# Side-chain replacements in a minibinder against a bacterial adenylyltransferase/cytidyltransferase family protein

The target was an adenylyltransferase/cytidyltransferase family protein from bacteria.

Target sequence: MRTLDKLQSLEALAEQRERWRREGRTVALANGVFDLLHVGHVRYLEGARALADVLVVAVNSDASTRAYKGPGRPIIPENERAELVAALACTDAVLVFDEPNVRGIIRALRPDVHVKGTDYTPDTIPEADEVCAYGGRTAVSGDPKDHSTTALAARLKP

Starting minibinder: MTFDEMLEELEQLYIAGETYEAQEFARLVMAAAKTPEEKEQVKRVVIDYSDFPDSPFVIEIQRN

Predicted structure:
């Protein structure tokens, strides 16, 4: 599948979601701004893909990002951010959204798993209530938590 | 390590995908901040590299 073919409207994805359901394929939903893409984003999305047969990624629009981060952000326009995410081998579909969170997308797609980054623990994912209501689950993916900042802390001492 | 060097190191942790380490280091840099301007600089780096407005960590950092 070509990169730009992965970019879909929510309406088109809702139809595709029903085809995947009939095929018995599970769906993971991941979301984020993805401004200035880096390896942490890749690890997050690859981990999300490993939890399901299909990975859908929701990318914040420029307007949604600006409402959150303020003027001069995002640095990369939404169409380019979405294309970069779609170029990743782990990504099966991408949509852009204007809302501050993915609750509406969750209601429309009813993913089998909603995946957040390591900013969260399983008990701090705010959308968990909507996901659990239809029998879905939430998960955390990304950088392993087996590191220490002790060496960096030592560099702060005079 | 100067405060500016701490901010650069924080940014490098995010760029390297070391998000957990970046969050831990951001707390240390925030504790080292001596002025409101320095606190705002830490917040700016954290917000710039965040993907989630409702992140518990982002909320924590912004309360400083």
């Amino acid at each position: 599948m070509r990169t730009l073919d992965k970019l879909q409207s929510l309406e088109a994805l809702a139809e595709q979601r029903e085809r995947w359901r009939r095929e018995g394929r599970t769906v993971a939903l991941a979301n984020g701004v993805f401004d200035l893409l880096h390896v942490g984003h890749v690890r997050y999305l690859e981990g999300a893909r490993a939890l399901a047969d299909v990975l859908v990624v929701a990318v914040n629009s420029d307007a949604s990002t600006r409402a959150y981060k303020g003027p001069g952000r995002p640095i990369i326009p939404e169409n380019e951010r979405a294309e970069l995410v779609a170029a990743l081998a782990c990504t099966d579909a991408v949509l852009v959204f204007d809302e501050p969170n993915v609750r509406g997308i969750i209601r429309a797609l009813r993913p089998d798993v909603h995946v957040k980054g390591t900013d969260y623990t399983p008990d701090t994912i705010p959308e968990a209530d909507e996901v659990c209501a239809y029998g879905g689950r939430t998960a955390v993916s990304g950088d392993p938590k087996d590191h220490s900042t002790t060496a960096l802390a030592a560099r702060l001492k005079p | 390590m100067t405060f500016d060097e701490m901010l650069e190191e924080l940014e490098q942790l995010y760029i390297a995908g070391e998000t957990y380490e970046a969050q831990e280091f951001a707390r240390l840099v925030m504790a080292a901040a001596k002025t409101p301007e320095e606190k705002e600089q830490v917040k700016r780096v954290v917000i710039d590299y965040s993907d989630f407005p409702d992140s518990p960590f982002v909320i924590e950092i912004q309360r400083n």

All structures and binding outcomes here were computed, with no experimental measurements behind them.

## D54I

The binder loop replacement D54I ranked far worse than the starting design. The aspartate had hydrogen-bonded to target Y120 and rested against P126, despite the nearby negative charge of target E127. Isoleucine cannot form that side-chain bond, which may explain the loss, but the mutant could not be placed reliably on the target.

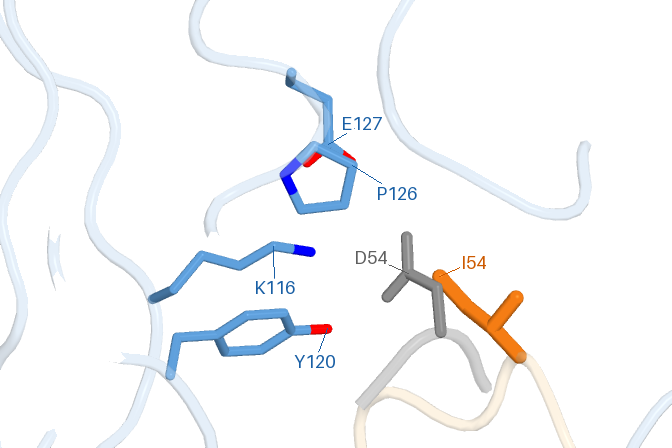
D54I overlaid on the earlier design's pose, with the old side chain gray, the new one orange, and target K116, Y120, P126 and E127 blue. These views use one predicted model apiece and draw its polar contacts as dashes; a bond that most other predictions lack is treated as absent in the text.

## F52R

Predicted binding was far weaker with F52R, in the same loop. The phenylalanine had nestled among target N31, Y44, K116, G117, D119 and Y120. Arginine's bulky guanidinium group may have fitted poorly there, though no trustworthy bound arrangement emerged to confirm this.

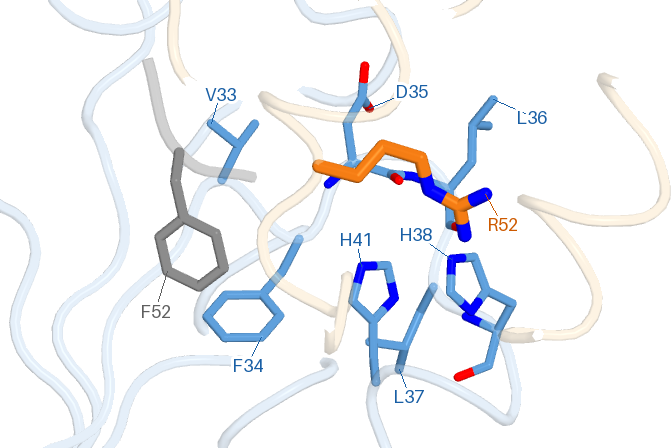
F52R overlaid on the earlier design's pose, with target V33, F34, H38 and H41.

## F52E

F52E ranked better and became the best design so far. The glutamate kept the backbone hydrogen bond to target Y68 and added hydrogen bonds to N31 and Y120, plus a salt bridge to K116. Satisfying these polar groups, which a phenyl ring could not do, plausibly outweighed the proximity of target E127.

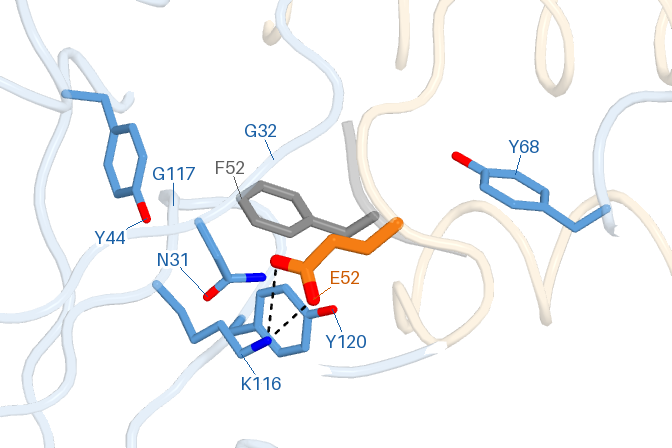
F52E among target N31, Y44, Y68, K116 and Y120.

## L13K

In the binder's first helix, L13K was predicted to destabilize the complex severely. Leucine had leaned against target R155, whereas lysine only grazed L152. Lost packing and a positive charge near the arginine were both possible causes.

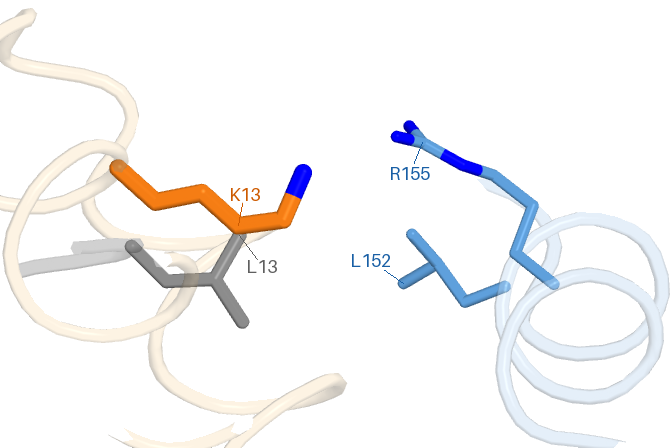
L13K with target L152 and R155.

## P53A

The loop mutant P53A ranked worse. Alanine still contacted target Y68, but binder D48 lost its backbone hydrogen bond to target R73, and binder P56 lost contact with target T124. Proline's rigidity may have helped position the surrounding residues.

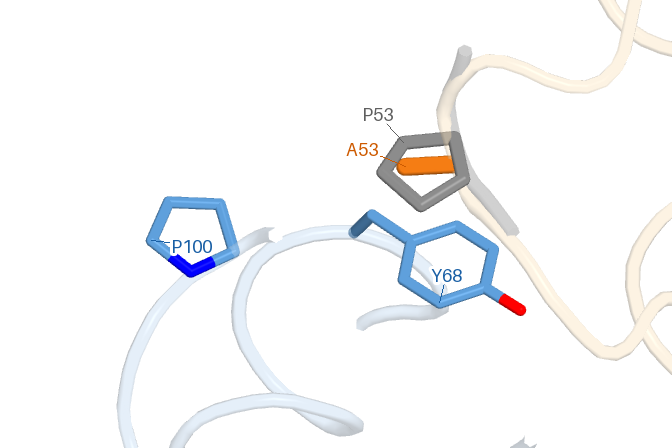
P53A with target Y68 and P100.

## E9N

E9N left predicted binding about the same and was not kept. This first-helix glutamate had no consistent partner in the best design so far, and the asparagine's new contact with target L156 brought no evident benefit.

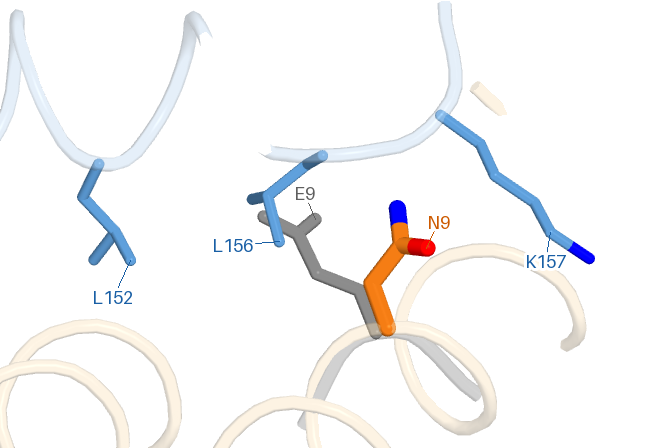
E9N with target L152, L156 and K157.

## Q23N and I59L

Together, Q23N and I59L were predicted to stabilize the complex, and both joined F52E in the best design so far. In the second helix, the shorter amide preserved the hydrogen bond to target D119. Binder position 59, in the fourth helix, had no lasting target contact before or after. The contacts did not explain the gain, and neither replacement could be credited alone.

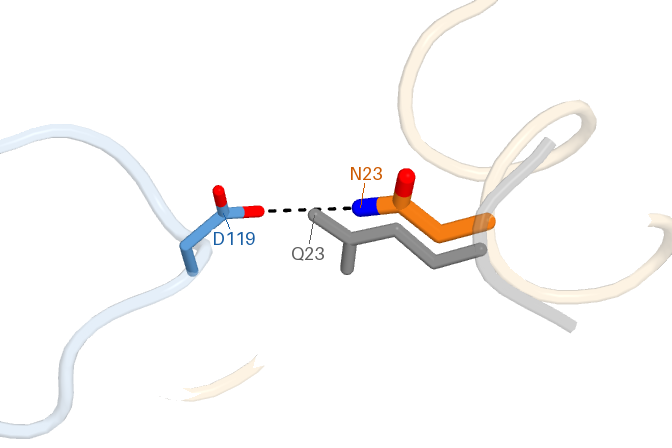
Q23N with target D119.

## I15L

The ranking hardly moved with I15L, so isoleucine stayed. This first-helix residue had only brushed target H38, and leucine made similarly faint contact with L36 and H38, consistent with a conservative swap at the interface's edge.

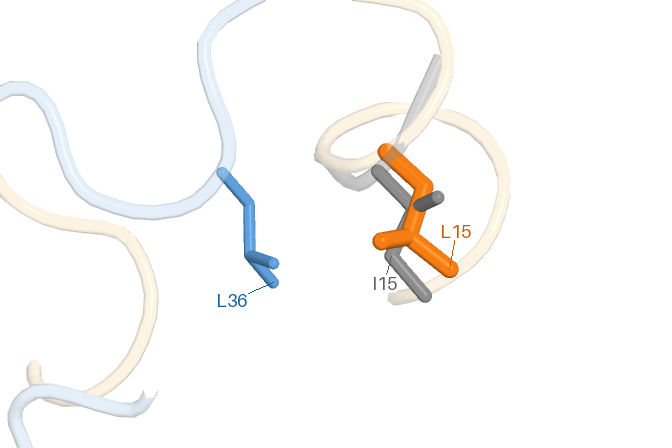
I15L with target L36.

## D48E and P53R

The double mutant D48E and P53R ranked far worse. Binder E48, in the third helix, gained a salt bridge to target R73, while binder R53 reached target P100 as well as Y68. However, hydrogen bonds disappeared between binder R44 and the target K69 backbone, and between the binder S50 backbone and target Y68. The longer side chains may have disturbed this network, and removing the proline had already proved costly in P53A.

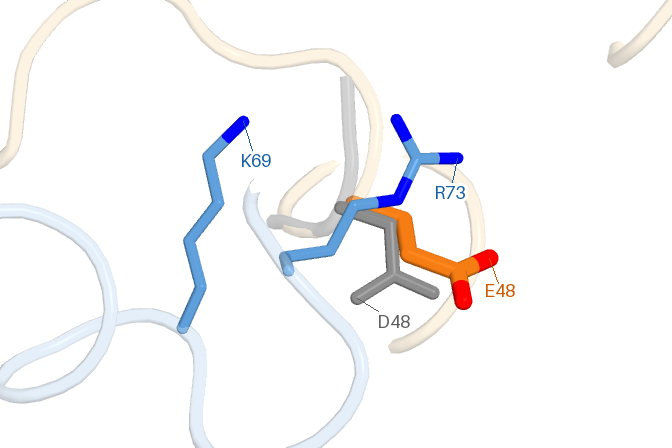
D48E with target K69 and R73.

## Y49L

Y49L made predicted binding much weaker. The third-helix tyrosine had both lain against target R73 and hydrogen-bonded to it. Leucine, with neither an aromatic face nor a hydroxyl, merely skimmed target K69 and R73, which probably accounted for the drop.

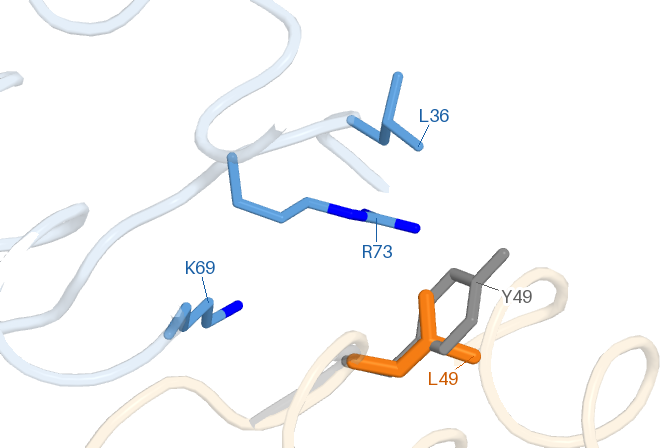
Y49L with target L36, K69 and R73.

## L13H and F57L

Combining L13H with F57L gave about the same ranking, and neither was retained. Histidine made only marginal contact with target R155, as leucine did in the best design so far. In the fourth helix, F57L removed a faint contact with target D119. Histidine is mostly neutral, which might explain why it was tolerated where lysine was not.

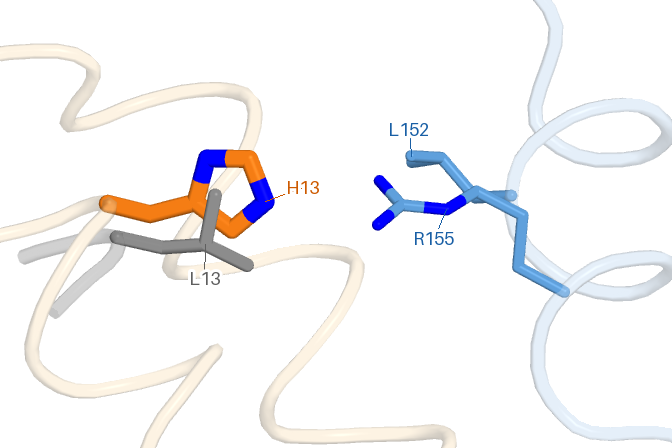
L13H with target L152 and R155.

## T19S

Predicted binding was essentially unchanged by T19S, which was not carried forward. Both residues just grazed target H38 from the second helix, suggesting that threonine's extra methyl group contributed little.

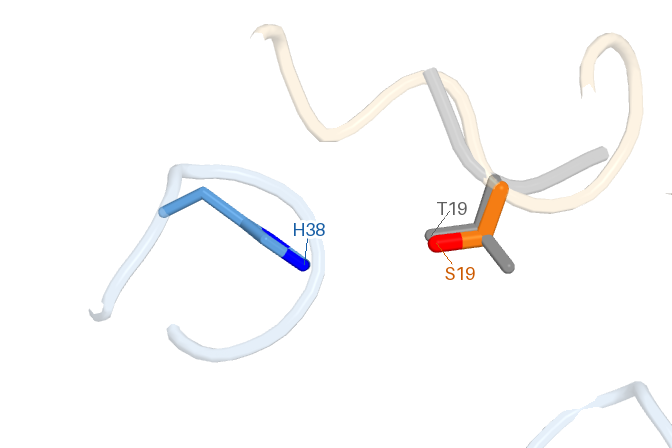
T19S with target H38.

## L13V and Y14W

The first-helix pair L13V and Y14W was predicted to destabilize the complex. These positions kept their slight contacts with target R155 and H38, respectively. Binder G17 gained a backbone hydrogen bond to target G40, but binder S50 lost its own to target Y68. That loss or valine's low helix propensity may have mattered, although the two replacements were not separated.

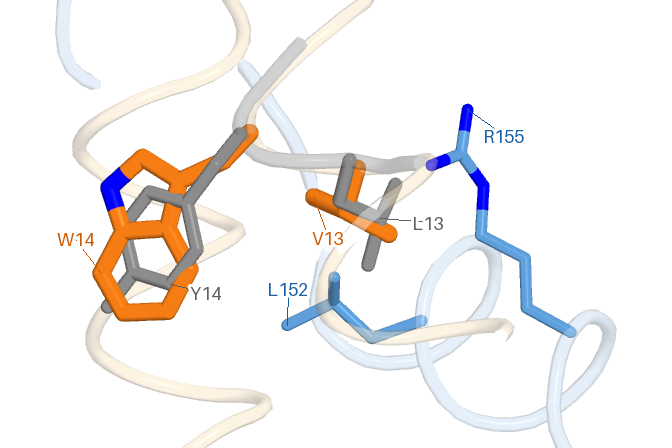
L13V and Y14W with target L152 and R155.

## G17A and D51E

With G17A and D51E, both in binder loops, the mutant ranked far worse. Alanine settled against target H38, which glycine had scarcely reached. Glutamate retained the aspartate's hydrogen bonds to target H41 and the V33 and F34 backbones, but lost the backbone-to-backbone bond with V33. Its extra methylene may have displaced the loop, though losing glycine's flexibility could also have hurt.

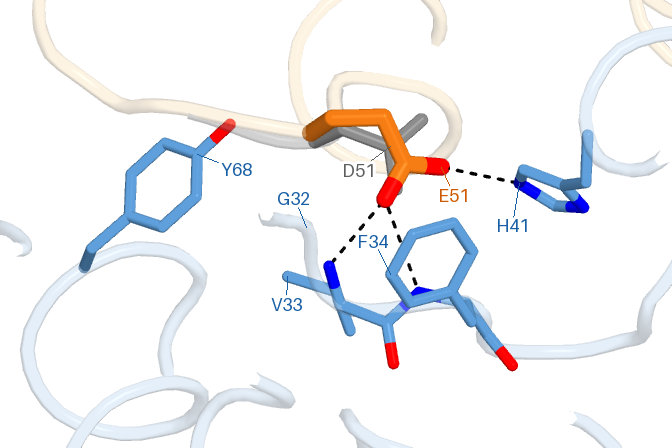
D51E with target V33, F34 and H41.

## F25Y

F25Y ranked about level with the best design so far and was set aside. The second-helix phenylalanine had contacted target L152 and L156, while the more polar tyrosine held no persistent contact. Those hydrophobic interactions apparently mattered little to the ranking.

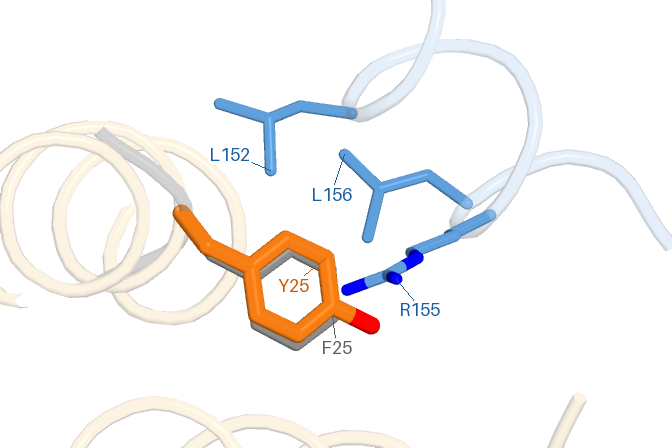
F25Y with target L152, R155 and L156.

## Y20Q

Predicted binding was stronger with Y20Q, which was added to the best design so far. From the second helix, glutamine maintained the tyrosine's contact with target K145 and formed a hydrogen bond to T118. A flexible amide seemed to suit this polar patch better than a rigid ring.

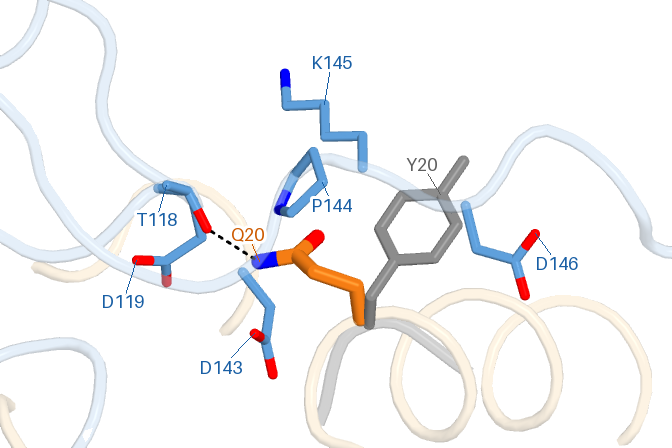
Y20Q with target T118, D119 and K145.

## E9D and E52K

E9D and E52K together left the ranking about the same and were not adopted. Shortening binder E9 traded the salt bridge it had by then formed with target R155 for a glancing contact with K157. Binder K52 gave up the salt bridge to target K116, but still lay against K116 and Y120 and hydrogen-bonded to the N31 backbone. It also removed the like-charge pairing with target E127. These effects may have balanced out, so a negative charge at binder position 52 did not appear essential.

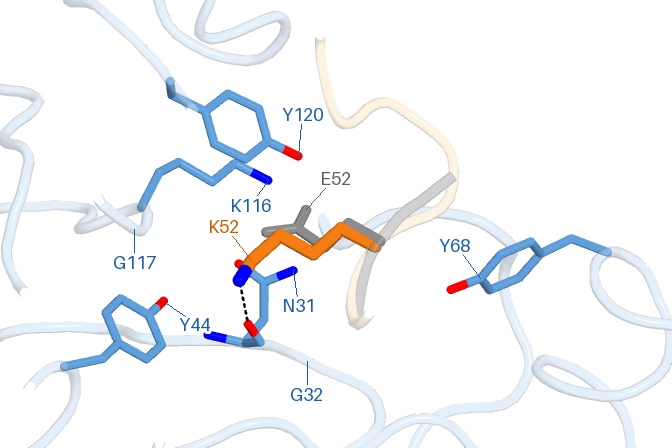
E52K among target N31, Y68, K116 and Y120.

## I47L

I47L, in the third helix, was predicted to destabilize the complex greatly. Isoleucine had rested on target K69, and leucine added contact with Y68 and a backbone hydrogen bond to K69. Yet target R73 lost both its hydrogen bond to the binder D48 backbone and its packing against binder Y49. Moving the side-chain branch point may have shifted these neighbours.

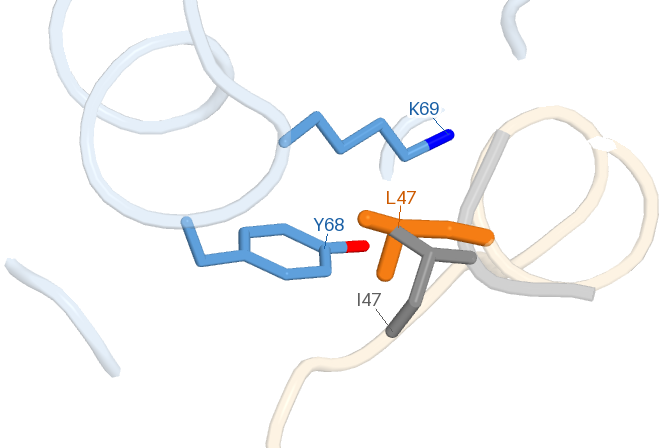
I47L with target Y68 and K69.

## M6L and I47L

Pairing M6L with I47L also ranked far worse than the best design so far. Leucine preserved the first-helix methionine's contact with target L156. The same interactions with target R73 vanished as with I47L alone, and a new salt bridge to it from binder D48 did not compensate. I47L was therefore the likely cause.

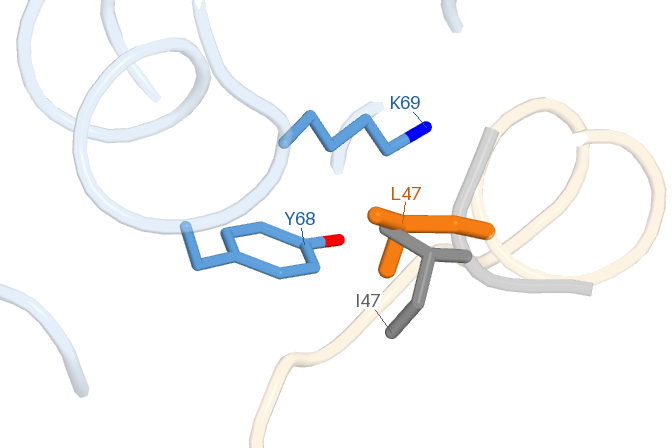
I47L in the double mutant, with target Y68 and K69.

## What the predictions favored

The best design overall carried Y20Q, Q23N, F52E and I59L. It ranked far better than the start and had a confidently predicted interface.

Final sequence: MTFDEMLEELEQLYIAGETQEANEFARLVMAAAKTPEEKEQVKRVVIDYSDEPDSPFVLEIQRN

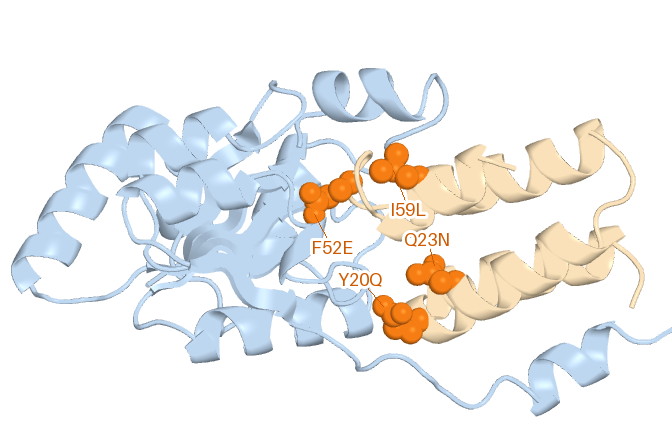
The final complex, with the target pale blue, the binder pale orange and the side chains that differ from the start as orange spheres.

The predicted interface appeared to depend most on binder residues 47 to 54. Along target Y68, K69 and R73, the predictions favored isoleucine at binder position 47, tyrosine at 49 and proline at 53. They also favored keeping short hydrogen-bond acceptors in the loop: binder D51 facing target V33, F34 and H41, and binder D54 facing target Y120. The evidence for keeping D51, as for binder D48, came only from a double mutant.

At binder position 52, the preference was for a flexible polar side chain able to bond with target N31. Glutamate improved on phenylalanine, and lysine was tolerated alongside E9D. Near target T118 and D119, the predictions favored amides, with glutamine at binder position 20 and asparagine at 23, the latter tested only with I59L.

The predictions argued against arginine at binder position 52, isoleucine at 54, lysine at 13, and leucine at 47 or 49. Mild replacements at binder positions 9, 15, 19 and 25 made little difference. Extra contacts did not pay off in mutants that lost backbone hydrogen bonds to target Y68 or R73, so the predictions favored preserving that network while satisfying nearby polar groups.